# Side-chain substitutions in a nanobody against a RelE/StbE family toxin

The surface covered by the binder joined helices and strands of the target, mixing charged side chains with hydrophobic ones. The target was an addiction module toxin of the RelE/StbE family from Cyanophyceae, possibly one domain of a larger protein, and the binder was a nanobody (VHH). All structures and binding changes described here were computed, not measured.

Target sequence: MSYQIEFSRRAEKNLKRLSRQDQKRISDKIDTLAQEPRPSGVEKLQGRGEDAYRIRVGMYRVLYEIRDRELVILGVAEKVHWLVK

Starting binder sequence: QVQLQESGGGLVQPGGSLRLSCAASGFTLSDYQLRWYRQAPGEEREFVAFISGEVGITNYADSVKGRFTISRDNGKNTLYLQMNSLKPEDTAVYFCVAGDTRRDPSWGQGTQVTVSS

Co-folded model of the target and the binder:
Amino acid sequence: MSYQIEFSRRAEKNLKRLSRQDQKRISDKIDTLAQEPRPSGVEKLQGRGEDAYRIRVGMYRVLYEIRDRELVILGVAEKVHWLVK
Amino acid sequence: QVQLQESGGGLVQPGGSLRLSCAASGFTLSDYQLRWYRQAPGEEREFVAFISGEVGITNYADSVKGRFTISRDNGKNTLYLQMNSLKPEDTAVYFCVAGDTRRDPSWGQGTQVTVSS
Repeated sequence: MSYQIEFSRRAEKNLKRLSRQDQKRISDKIDTLAQEPRPSGVEKLQGRGEDAYRIRVGMYRVLYEIRDRELVILGVAEKVHWLVK
Repeated sequence: QVQLQESGGGLVQPGGSLRLSCAASGFTLSDYQLRWYRQAPGEEREFVAFISGEVGITNYADSVKGRFTISRDNGKNTLYLQMNSLKPEDTAVYFCVAGDTRRDPSWGQGTQVTVSS
């Protein structure tokens, strides 16, 4: 049972700035999320809508949302960029 | 005008291969998230494969993983679906789709794939 992946324009821009190695690491994680969108250790985000989550991939955090059978990647950034939020 | 035109469908025996093409005009394919869907007679459209617009991240329906490969050639502004190890249950009209699924995506007209002995 696999979720359809969709990227926001913000997430596409975020990924474009990363090295190929980091892009692959995040892509591999997104593939696992498509199969199991709420893995052990995932952080559910408050006030972001009904089903928004954040997960760690190395030094990065991936923000995503689950809508029906879609997994929408909302953003990717280093940990320090999310400390204020 | 944004237009998508699929081609490459046809009749093939089980175990065979086909490559579908989707030529785009009026826009640049790499600016969009791209998908293939299929629809068998009397059934709803079913997701097949996805490729992201900028980075090229791909995702597949479980039923086609390991057999189908989505790709694009930005120089030809064309999206592809390589279909290997075809099965009778792959019989359907295949559609290419450009854009976000929730924000008025553009659909092609479809190409028929028939897998039978």

Residues are numbered sequentially along each chain, not by an antibody scheme. Each step modified the incumbent, the best design up to that point, and was compared with it. The starting design could not be placed reliably on the target.

## 1. Positions 57 and 100

The first step changed I to T at position 57 in CDR2 and D to S at position 100 in CDR3. Neither original residue had assignable contacts. The predictions suggested that the pair may render the binder less potent than the incumbent at binding the target. Placement remained uncertain, so neither substitution could be singled out, and both were dropped.

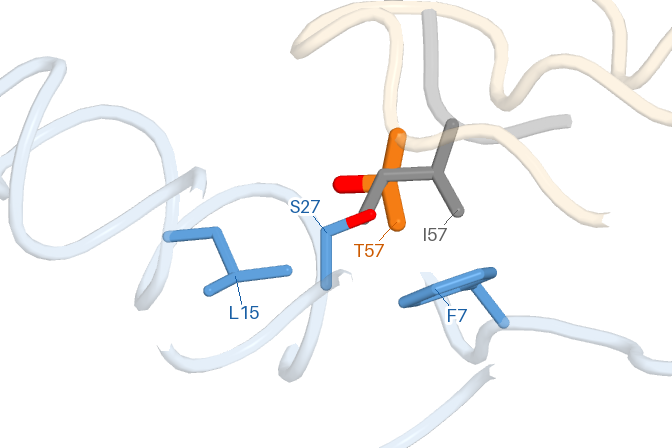
I to T at binder position 57 is shown with the old side chain in gray, the new one in orange, and target F7, L15 and S27 in blue. In every panel, a dashed line is a polar contact in that particular model; the discussion ignores those that don't recur across predictions.

## 2. Position 55

The substitution was V to R at position 55 in CDR2, where the valine had no established partners. The predicted binding verdict was a worsening. A small hydrophobic side chain had become long and positively charged, but without a dependable model of the complex the cause stayed open. Valine was retained.

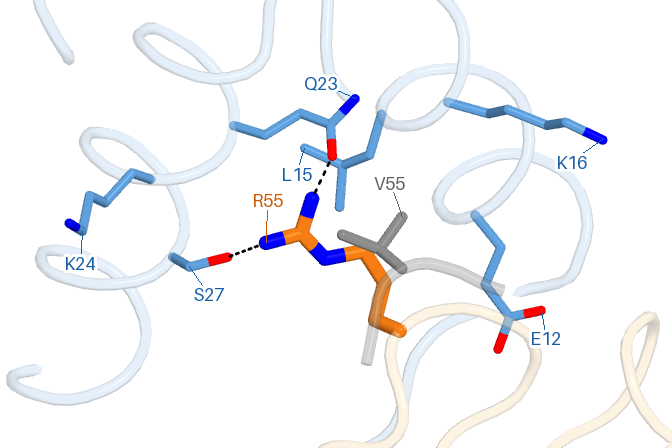
V to R at binder position 55 is shown near target E12, L15, K16 and Q23.

## 3. Position 52

This step changed S to K at position 52, another CDR2 residue with unknown contacts. The substitution was a predicted loss for binding. The variant also failed to settle on the target, leaving no contacts to explain the result, and serine stayed.

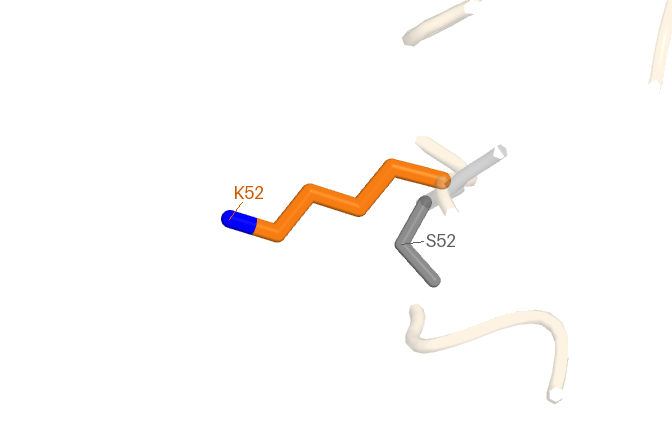
S to K at binder position 52 is shown with the old binder overlaid on the new pose and no target residue near enough to draw.

## 4. Position 59

The substitution was N to F at position 59 in CDR2, where the asparagine's partners were likewise undefined. By the predictions, it may render the binder far more potent than the incumbent.

The complex now took a well-defined form, with binder F59 resting against target I5, F7, S27, I30 and D31. The two isoleucines and the phenylalanine offered a hydrophobic patch spanning strand and helix. An aromatic ring could presumably bury this patch much better than a small polar amide, anchoring the binder. This variant became the incumbent.

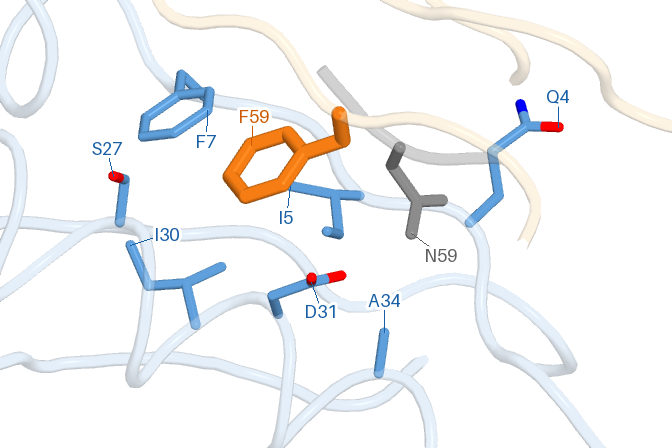
N to F at binder position 59 is shown among target I5, F7, S27, I30 and D31.

## 5. Position 50

This step changed F to P at position 50 in CDR2, whose ring lay against target F7. The computed verdict on binding was much worse. The binder no longer had a reliable placement. Proline removed an aromatic contact and, lacking a backbone NH, may also have disturbed the binder strand that carries this position. F50 was kept.

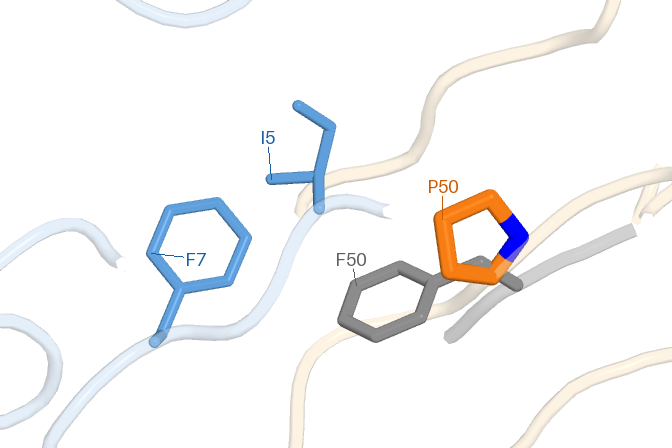
F to P at binder position 50 is shown beside target I5 and F7.

## 6. Position 33

The substitution was Q to Y at position 33 in CDR1. The glutamine contacted target E6 and F7 and formed a hydrogen bond with the F7 backbone. The change was a large predicted loss for binding, and the position of the binder became uncertain again. A bulky, rigid tyrosine probably could not reproduce the hydrogen bond of the slender amide so close to the target strand. Q33 remained.

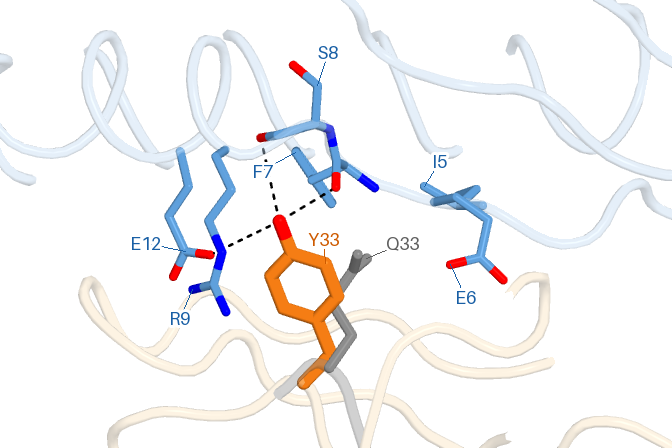
Q to Y at binder position 33 is shown near target E6, F7, R9 and E12.

## 7. Position 100

This step changed D to Y at position 100 in CDR3, where the aspartate sat near another negative charge, target E6. The modelled binder was about as potent as the incumbent.

Binder Y100 lay against target E6, and binder T101 gained contact with target E70. Relieving the charge repulsion and adding contacts might have been expected to help, so the contacts did not explain the neutral result. The substitution was not adopted.

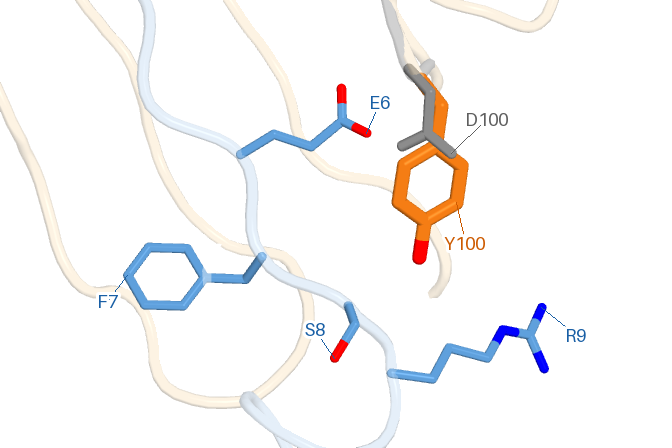
D to Y at binder position 100 is shown near target E6, F7, S8 and R9.

## 8. Positions 52 and 55

Two CDR2 substitutions were combined, S to R at position 52 and V to L at position 55. The serine only grazed target F7 and E12, while the valine sat against target E12, L15 and K16. The predicted binding verdict was sharply worse.

No trustworthy arrangement of the complex remained. Together with the lysine result in step 3, this suggested little room for a long basic residue at position 52, although the leucine may have contributed. Both were discarded.

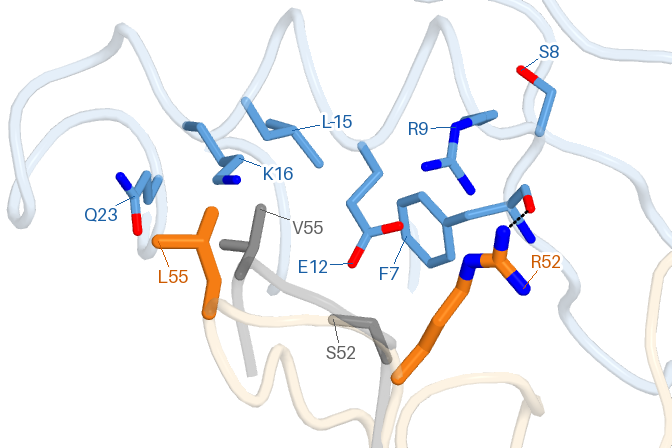
S to R at binder position 52 and V to L at position 55 are shown near target F7, E12, L15 and K16.

## 9. Position 54

The substitution was E to L at position 54 in CDR2, where the glutamate formed a salt bridge with target K16. It was a predicted gain for binding.

Binder L54 lay across target E12, K13 and K16 and made a backbone hydrogen bond to E12. Binder S52 also gained a hydrogen bond to E12, and binder I57 reached target F7. Leucine could cover the aliphatic stems of these charged helical residues, and removing a carboxylate near E12 may have let the loop seat more closely. These effects apparently outweighed the lost salt bridge, and the variant became the incumbent.

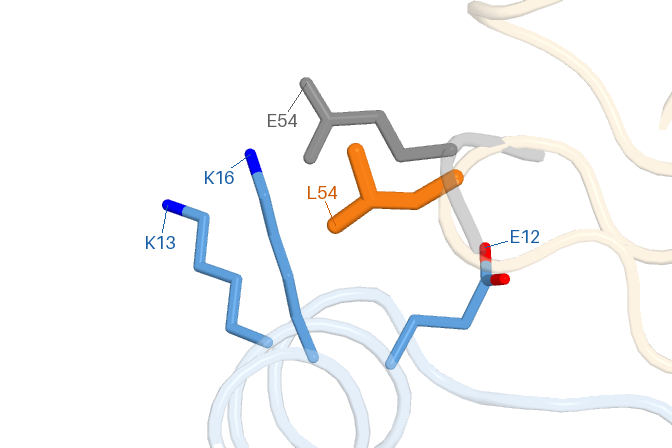
E to L at binder position 54 is shown against target E12, K13 and K16.

## 10. Position 55

This step changed V to I at position 55. The valine contacted target L15, K16 and Q23, and its backbone was hydrogen-bonded to target E12. The calculation left the binder about as potent as the incumbent.

Isoleucine preserved the hydrogen bond and the contacts with L15 and K16, but not that with Q23. A similar β-branched side chain seemed to serve the same purpose, with no benefit from the extra carbon. Valine was retained.

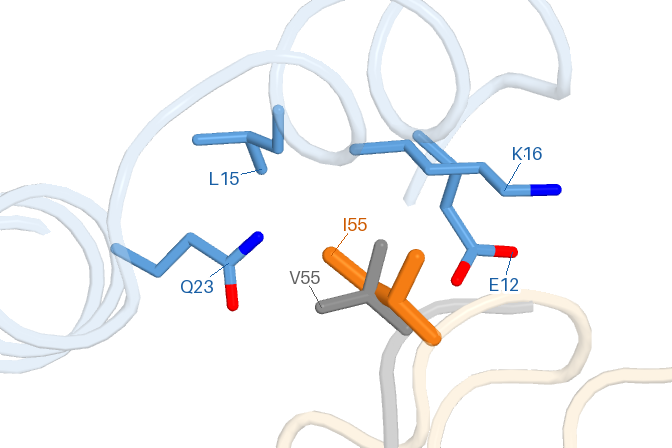
V to I at binder position 55 is shown near target E12, L15, K16 and Q23.

## 11. Position 52

The substitution was S to N at position 52, where the serine now touched and hydrogen-bonded to target E12. The computed binding verdict was a worsening.

Asparagine kept both interactions, but binder G53 and L54 lost their backbone hydrogen bonds to E12, and L54 lost contact with target K13. The larger side chain probably displaced the loop, in keeping with the results for lysine and arginine here. Serine stayed.

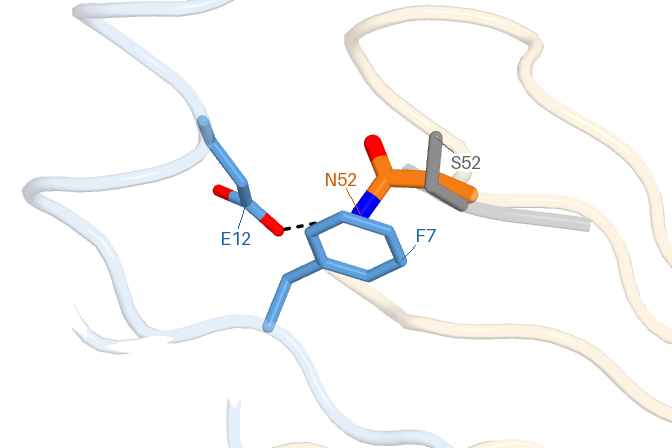
S to N at binder position 52 is shown beside target F7 and E12.

## 12. Positions 50 and 54

This step combined F to L at position 50 with L to I at position 54. The phenylalanine adjoined target F7, and the leucine covered target E12, K13 and K16, with a backbone hydrogen bond to E12. The pair was a large predicted loss for binding.

Binder L50 touched target I5 instead of F7, while binder I54 kept its interactions with E12 and K16 but missed K13. Binder S52 and V55 lost hydrogen bonds to E12. Target F7 gained contact with S52 and lost it with binder I57. CDR2 appeared to have shifted, though the responsibility could not be divided between the substitutions. Neither was kept.

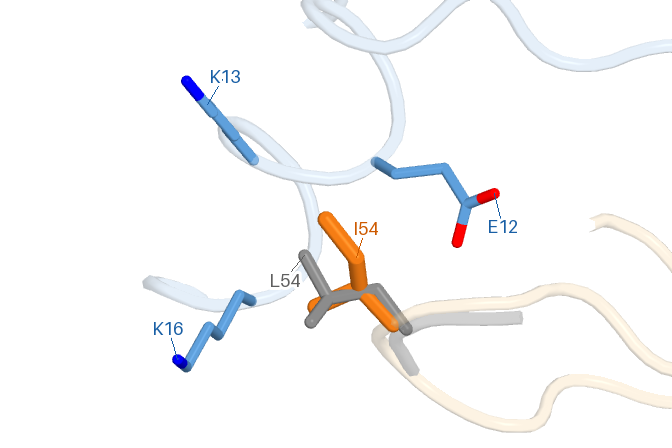
L to I at binder position 54 is shown near target E12, K13 and K16.

## 13. Positions 54 and 101

The substitutions were L to H at position 54 and T to Y at position 101 in CDR3. The leucine lay on target E12, K13 and K16, and the threonine contacted target E6 with both side-chain and backbone hydrogen bonds. The predictions indicated that the pair may render the binder less potent than the incumbent.

Binder H54 retained only the backbone hydrogen bond to E12, and binder S52 lost its bond to that residue. Binder Y101 touched target E6, R67 and V72 but kept only the backbone bond to E6, while binder D100 was no longer close to E6. The lost helix coverage and hydrogen bonds plausibly outweighed the new contacts, but neither substitution was tested alone. Both were dropped.

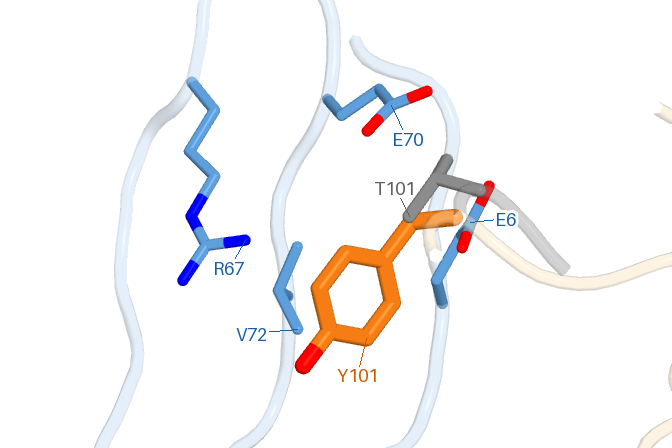
T to Y at binder position 101 is shown near target E6, R67, E70 and V72.

## 14. Position 57

This step changed I to L at position 57, where the isoleucine met target F7, L15 and S27. The predicted binding verdict was steady. Leucine kept F7 and S27 and gave up L15, suggesting that either hydrophobic isomer could cover this spot adequately. I57 remained in the incumbent.

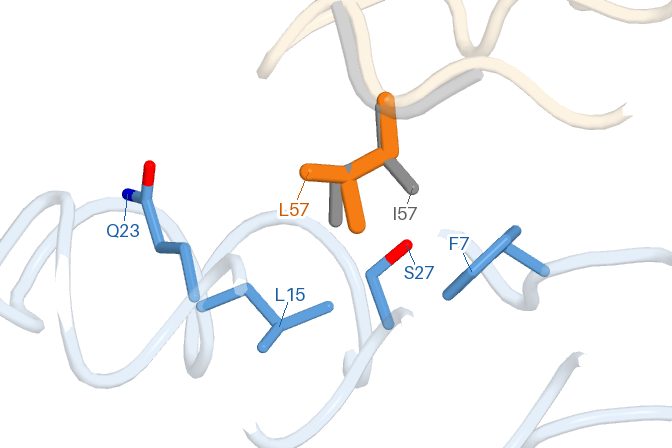
I to L at binder position 57 is shown near target F7, L15, Q23 and S27.

## 15. Positions 53 and 55

The substitutions were G to L at position 53 and V to M at position 55, both in CDR2. Each original residue made a backbone hydrogen bond to target E12, and the valine also touched target L15, K16 and Q23. Together the changes were a large predicted loss for binding.

Both hydrogen bonds survived, binder M55 kept the valine's partners, and binder L53 reached target R9. Binder F50 gained contact with target E6, and binder D62 hydrogen-bonded to target Q35. However, binder Q33, L54 and F59 lost their packing against target F7, K16 and S27, respectively. Added bulk or the loss of glycine's backbone freedom may have tilted the binder, although the contacts only partly explained so large an effect. The pair was discarded.

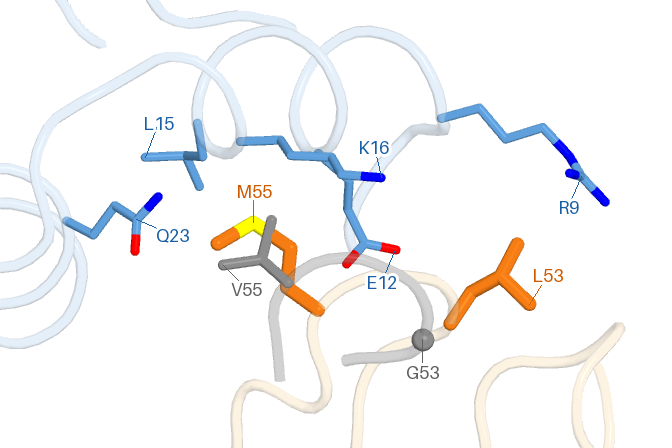
G to L at binder position 53 and V to M at position 55 are shown near target R9, E12, L15, K16 and Q23.

## 16. Positions 100 and 102

This step changed D to K at position 100 and R to L at position 102, both in CDR3. The aspartate lay against the like-charged target E6, which the arginine only brushed. The predictions suggested that the pair may render the binder more potent than the incumbent.

Binder L102 settled against target Q4, E6 and E70 and made a backbone hydrogen bond to E6, whereas binder K100 had only marginal contact with E6. Binder T101 lost both hydrogen bonds to E6, and binder R103 came near the like-charged target R67. Fuller coverage of the strands, perhaps helped by relief of the acidic repulsion, apparently offset these costs. Replacing D100 alone with tyrosine had been neutral, but the share of each substitution here remained unresolved. Both were carried forward.

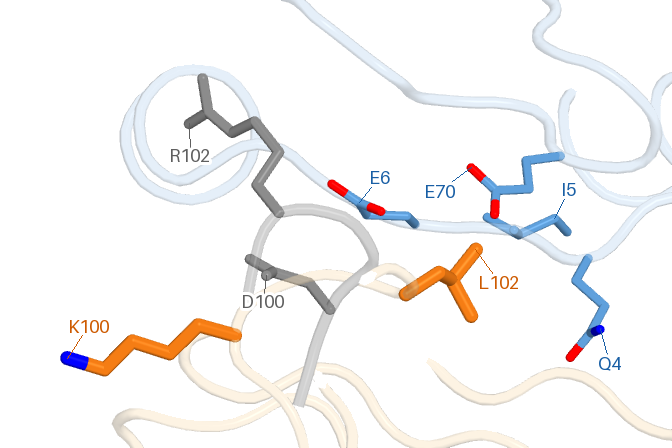
D to K at binder position 100 and R to L at position 102 are shown near target Q4, I5, E6 and E70, with the old binder overlaid on the new pose.

## The final design

The best design overall came from step 16 and carried four substitutions: N to F at position 59, E to L at position 54, D to K at position 100 and R to L at position 102. It had a confidently modelled interface and was predicted to bind far better than the starting design.

Final binder sequence: QVQLQESGGGLVQPGGSLRLSCAASGFTLSDYQLRWYRQAPGEEREFVAFISGLVGITFYADSVKGRFTISRDNGKNTLYLQMNSLKPEDTAVYFCVAGKTLRDPSWGQGTQVTVSS

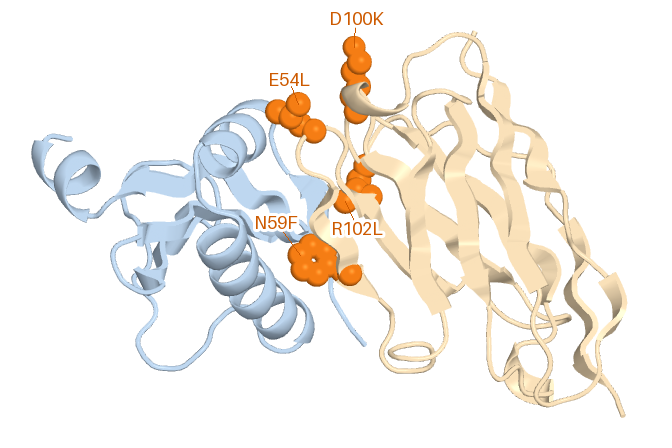
The whole final complex is shown with the target in pale blue, the binder in pale orange, and the side chains that differ from the start as orange spheres.

## What the predictions favored against this target

The predictions favored an aromatic anchor at binder position 59, on the hydrophobic patch of target I5, F7 and I30. Around target F7, they supported phenylalanine at binder position 50 and either isoleucine or leucine at 57. Against the target helix, they favored a compact CDR2 loop hydrogen-bonded to E12, with serine at 52, glycine at 53, leucine at 54 and valine or isoleucine at 55.

Along the target strands, glutamine at binder position 33 supplied a hydrogen bond to the F7 backbone, and the combination of K100 and L102 was preferred near target Q4, E6 and E70. Binder R35 and Y37 hydrogen-bonded to the target I5 backbone and to Q4, respectively, and binder K65 formed a salt bridge with target D31, but these positions were never varied.

The predictions argued against proline at binder position 50, tyrosine at 33, larger residues at 52 and arginine at 55. Leucine at 50 or 53, isoleucine or histidine at 54, leucine or methionine at 55, threonine at 57, serine at 100 and tyrosine at 101 fared poorly but were tried only in pairs. Overall, the predictions favored well-fitted hydrophobic side chains, even over charged target residues, provided the hydrogen bonds around target E12 stayed intact.